Substitutions in a nanobody against glycine cleavage system H protein

The target is the glycine cleavage system H protein of Salinibacter ruber.

Target sequence: MDTPDDLYYTDDHEWLRVENGTATVGITDFAQSELGDIVFVELEPEGTKLGQDDIFGTVEAVKTVSELYMPVGGTITAINTELELSPEVVNEDPYGDGWMIEIELAAPDEAEELMGADAYAEVT

Starting nanobody, numbered sequentially along the chain: QLQLVESGGGLVQAGGSLRLSCTASGSKYDLGWFRQGPGKEREFVAVISRSKGHTYYVDSVKGRFTISRDNAKNTLYLQMNSLKSEDTAVYYCAALRPLLRSPEYWGKGTRVTVSS

All structures and outcomes here are computed predictions that have not been tested in the laboratory.

1. What does K28R do to the starting nanobody? Result: Predicted binding is essentially unchanged. K28 only grazes target D12, whereas R28 forms a salt bridge with target D53. The new charge pair brings no clear benefit, and the starting sequence remains the best design so far.

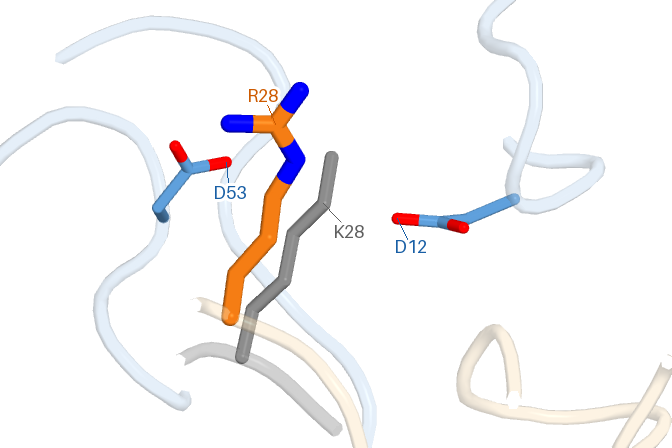
K28R near target D12 and D53, with the old side chain in gray, the new one in orange and target residues in blue. Here and below, any dashes link polar atoms that lie close in one sampled model; the text goes by what most predictions agree on, which may be fewer bonds.

2. How do S49H, K52H and L99Y fare together? Result: The modelled interaction gets much weaker. Originally, binder S49 and the backbone of K52 hydrogen-bond to target E67, while L99 rests against target I27 and L35. The variant cannot be placed reliably on the target, and it does not separate the effects of its substitutions.

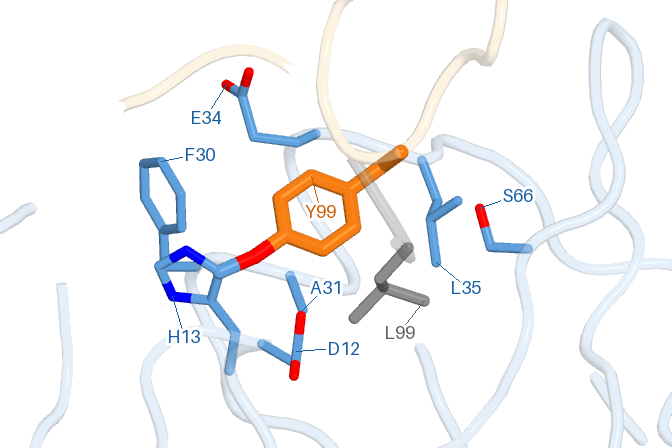
L99Y with target D12, H13, F30, A31, E34, L35 and S66.

3. What happens with L99Y alone? Result: Predicted affinity is far lower, so this substitution is enough to do the damage. Leucine lies against the nonpolar target residues I27 and L35, with its backbone hydrogen-bonded to target S66. The larger, more polar tyrosine may fit poorly there, though its pose is too uncertain to show this.

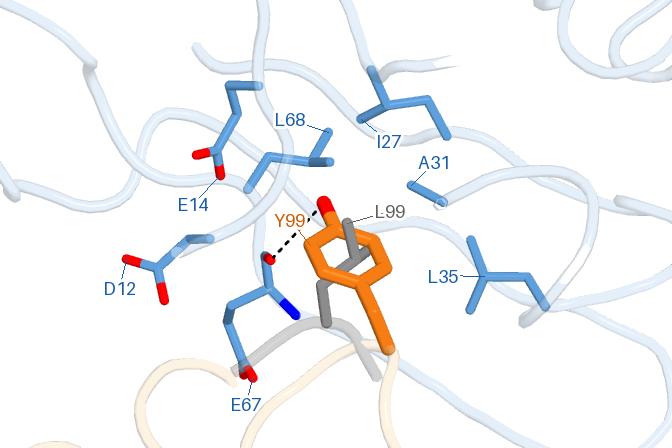
L99Y among target residues including E14, I27, A31, L35 and L68.

4. What is the effect of L100Y, one position along? Result: Predicted binding is sharply reduced. Binder L100 nestles against target H13 and the helix residues F30, A31, E34 and L35. No dependable binding mode emerges with tyrosine, which suggests that this surface suits a compact aliphatic group better than a rigid phenol ring.

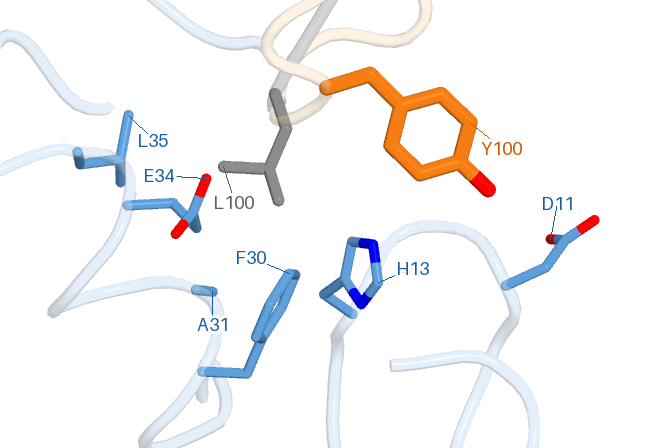
L100Y with target D11, H13, F30, A31, E34 and L35.

5. How does the design respond to R101I? Result: The modelled interface deteriorates. Binder R101 hydrogen-bonds to target T64 and the backbone of V65. An isoleucine side chain cannot make such bonds, a plausible cause, although the variant's position on the target is unresolved.

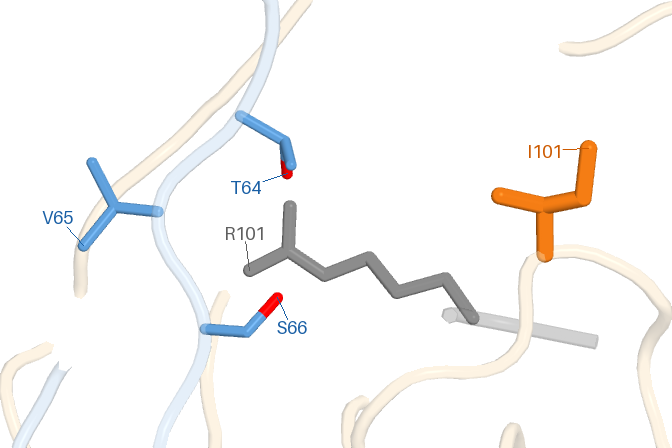
R101I laid onto the earlier design's pose, beside target T64, V65 and S66.

6. Does L99I, which swaps leucine for its isomer, make a difference? Result: It is expected to reduce affinity greatly. The fit of L99 against target I27 and L35 gives way to an uncertain pose. Isoleucine is similarly hydrophobic but branches closer to the backbone, so shape probably matters here.

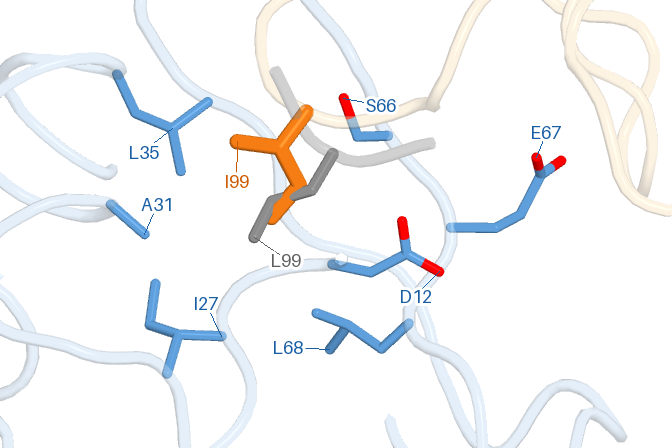
L99I superimposed on the earlier design's pose, near target I27, A31, L35 and S66.

7. What follows from combining D30K, S51Y and L100K? Result: Predicted affinity falls steeply. D30K removes a negative charge near target E67, but S51Y adds bulk where serine meets target I55, and L100K puts a charge where leucine lay against the target helix. Without a trustworthy pose or separate variants, the individual effects are unknown.

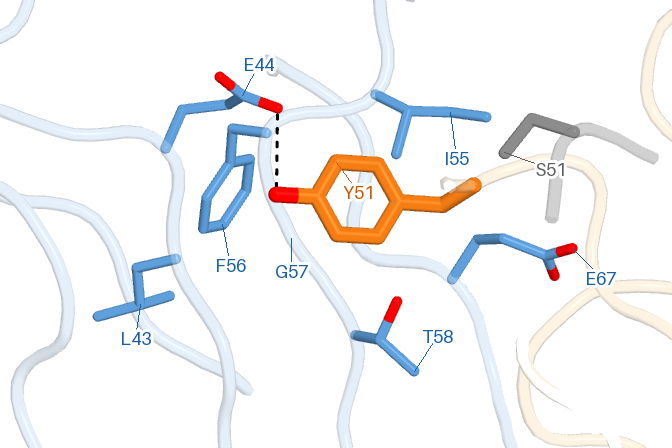
S51Y with target residues including I55, F56, T58 and E67.

8. How does a variant with P98R, L99F and R101Q compare? Result: The modelled interaction is far weaker. Binder P98 had sat against target D12 and Y69, L99 against I27 and L35, and R101 had bonded to T64 and V65. Changing so much of one loop may disrupt its fit, but the new contacts cannot be read with confidence.

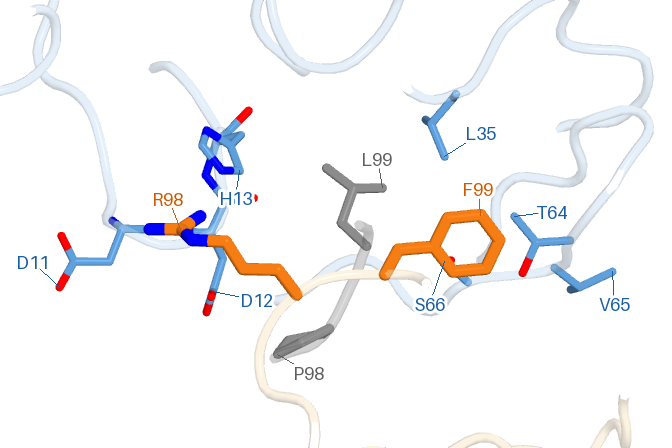
L99F and P98R laid onto the earlier design's pose, near target D11, D12, H13, L35 and S66.

9. What does R50L do? Result: Predicted binding drops by a wide margin. R50 leans on target Y69, near the acidic D53 and E67, and the leucine variant has no well-defined placement. A purely hydrophobic side chain may be ill suited to these polar surroundings.

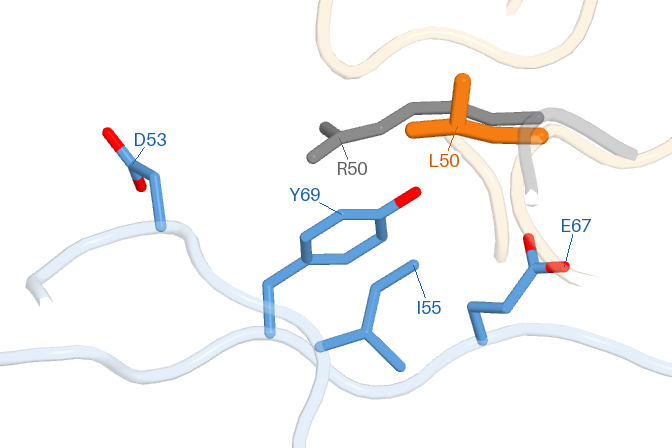
R50L overlaid on the earlier design's pose, with target D53, I55, E67 and Y69.

10. What is the outcome of S49K, H54W and L99I together? Result: The modelled interface deteriorates badly. The substitutions alter residues that met target E67, V65 and the I27/L35 patch, respectively, and leave the pose in doubt. L99I was very harmful alone, so little can be concluded about the other two.

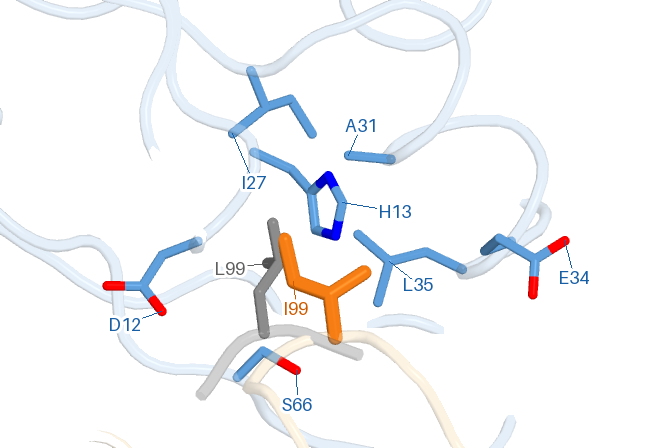
L99I with target D12, H13, I27, A31, E34, L35 and S66.

11. How does H54Y affect the starting sequence, still the best design so far? Result: Predicted affinity is much higher. Histidine contacts target V65, while tyrosine lies against both V65 and E67, and binder S51 gains a hydrogen bond to target Y69. The larger ring probably covers this target strand more fully. H54Y is carried forward.

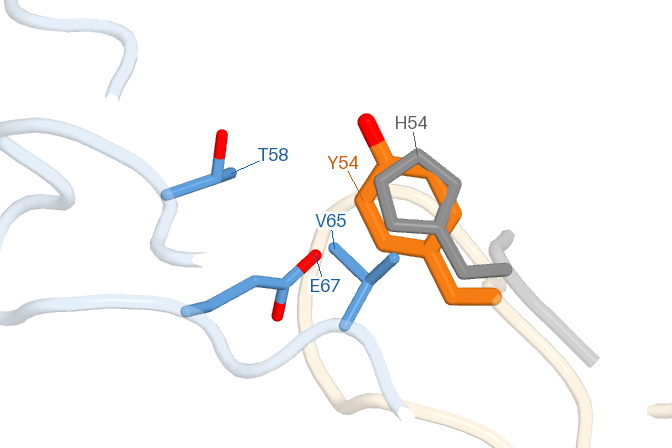
H54Y beside target T58, V65 and E67.

12. With Y54 in place, what does R50G do? Result: The modelled interaction gets weaker, and R50 stays. Arginine hydrogen-bonds to the backbone of target D53, rests on Y69 and bonds through its own backbone to E67. Glycine merely brushes E67 and Y69. Binder K28 gains salt bridges to target D12 and D53, but S49 loses its packing against E67 and S51 its bond to Y69. The losses apparently outweigh the gains.

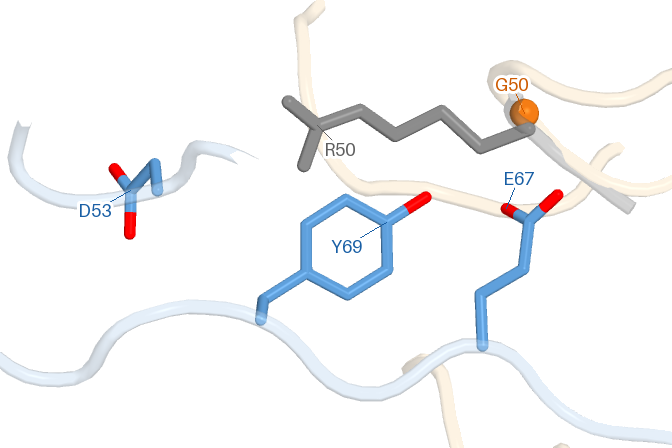
R50G with target D53, E67 and Y69.

13. What happens when R101L is introduced? Result: Predicted binding is greatly reduced. The hydrogen bonds to target T64 and V65 disappear, and leucine finds no lasting contact in their place. Binder L100 also loses touch with target A31 and L35, suggesting that R101 helps keep its neighbor seated.

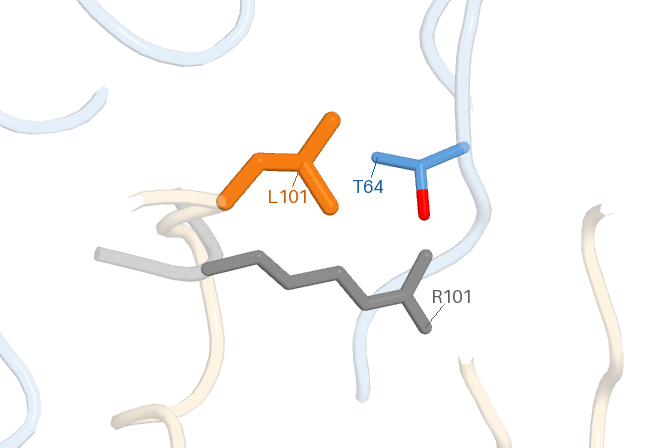
R101L near target T64, with the old binder laid onto the new pose.

14. How do K52G, G53A and S102T perform as a set? Result: The modelled interface improves, and all three are carried forward. Position 52 gives up its contacts with target I55 and E67, position 53 still only skims E67, and position 102 has no persistent contact before or after. Binder S51 trades its hydrogen bond to target Y69 for one to E67, Y54 reaches target T58, and R101 loses its bond to target T64. The loop around position 52 may settle more favorably, but no single substitution can be credited.

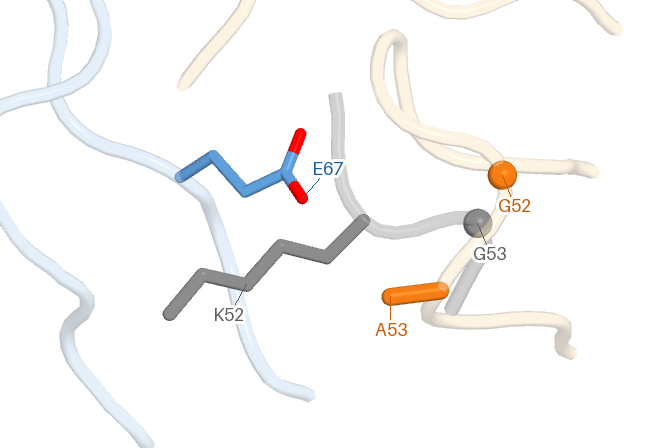
K52G and G53A near target E67, with the old binder superimposed on the new pose.

15. What is the effect of R50K, which keeps the positive charge? Result: Predicted affinity is lower. Lysine preserves arginine's contacts with target D53, E67 and Y69 and adds packing against I55, while binder K28 and D30 also gain contacts. These changes do not explain the decline, and the substitution is not kept.

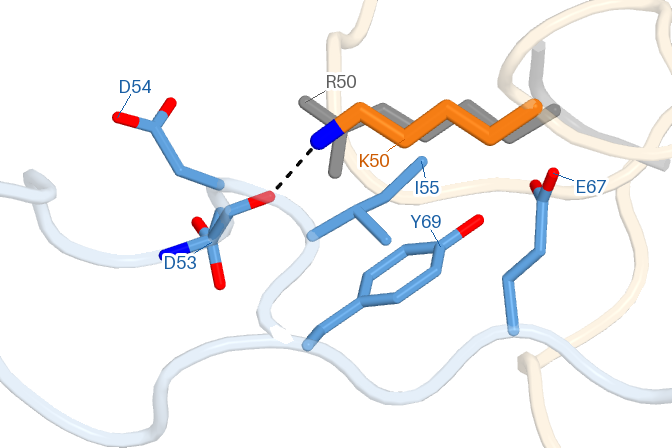
R50K with target D53, D54, I55, E67 and Y69.

16. How does R101I fare in the best design so far? Result: It is expected to reduce affinity substantially. Arginine's hydrogen bond to the backbone of target V65 is lost, and isoleucine makes only glancing contact with target E34. Despite gains elsewhere, binder Y56 loses its hold on target T64 and V65, and L100 on L35. As with leucine, removing the polar side chain seems to loosen nearby contacts.

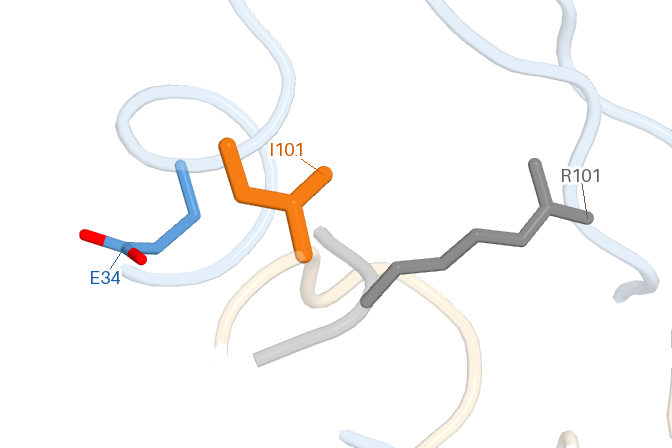
R101I beside target E34, with the old binder laid onto the new pose.

17. What does L99Y do in this same background? Result: The modelled interaction becomes much weaker. Tyrosine keeps leucine's packing partners, target I27 and L35, also meets H13, A31, V59 and L68, and hydrogen-bonds to E14. However, the backbone bond to target S66 is gone, as are binder Y56's contacts with T64 and V65 and R50's bond to D53. Accommodating the ring probably pulls other parts of the interface out of place.

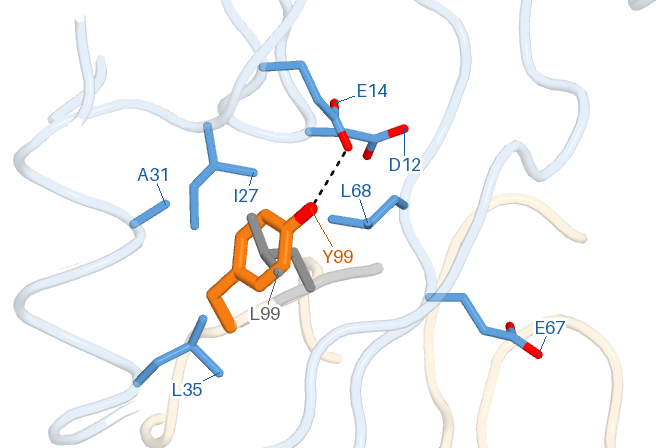
L99Y with target D12, E14, I27, A31, L35, E67 and L68.

18. What does R50G do with G52, A53 and T102 present? Result: Predicted binding is improved, and the substitution is kept. Glycine gives up arginine's contacts with target D53 and Y69 but retains the backbone hydrogen bond to E67, while binder K28 forms salt bridges with target D12 and D53. Variant 12 gained those bridges too, but lost the backbone bond and S49's packing on E67. Keeping these contacts may account for the reversal.

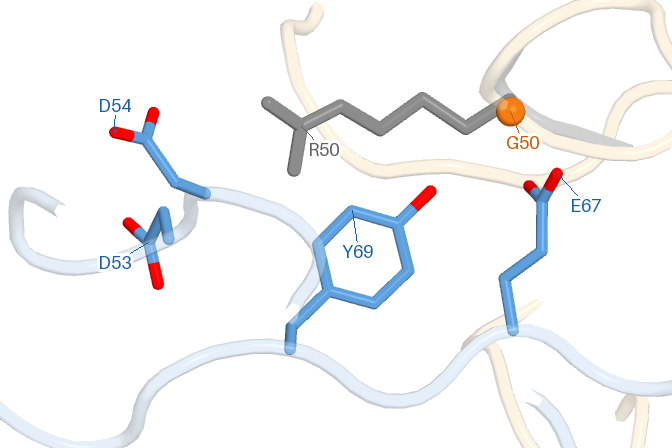
R50G with target D53, D54, E67 and Y69.

The best design overall is variant 18, which carries R50G, K52G, G53A, H54Y and S102T and has far higher predicted affinity than the starting nanobody.

Final sequence: QLQLVESGGGLVQAGGSLRLSCTASGSKYDLGWFRQGPGKEREFVAVISGSGAYTYYVDSVKGRFTISRDNAKNTLYLQMNSLKSEDTAVYYCAALRPLLRTPEYWGKGTRVTVSS

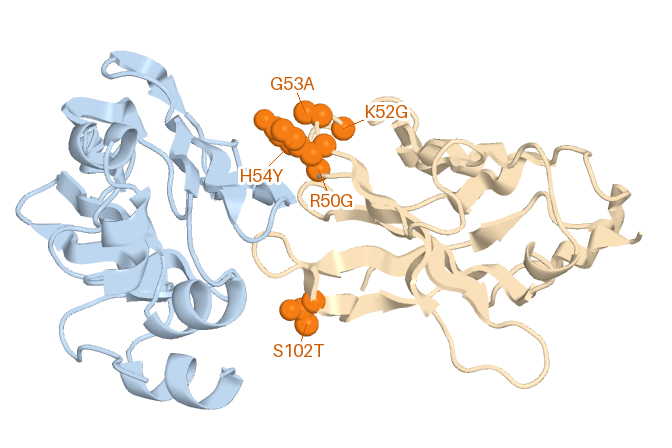
The final complex, with the target in pale blue, the binder in pale orange and side chains that differ from the start as orange spheres.

Against this target, the predictions favor leucine at binder positions 99 and 100, covering target H13, I27 and the helix residues from F30 to L35. They favor arginine at 101, hydrogen-bonded to the backbone of target V65, and tyrosine at 54, lying across target T58, V65 and E67. Small residues at binder positions 49 to 51 hydrogen-bond to target E67, although glycine at 50 helps only in the background containing G52, A53 and T102. Around this core, the positive binder residues K28 and R97 pair with target D12, K28 also pairs with D53, and binder Y56 and P98 add packing.

The predictions argue against tyrosine or isoleucine at 99, tyrosine at 100, aliphatic replacements at 101, and leucine or lysine at 50. They favor side chains that preserve the fit of the whole interface, since extra contacts at one position can accompany weaker predicted binding.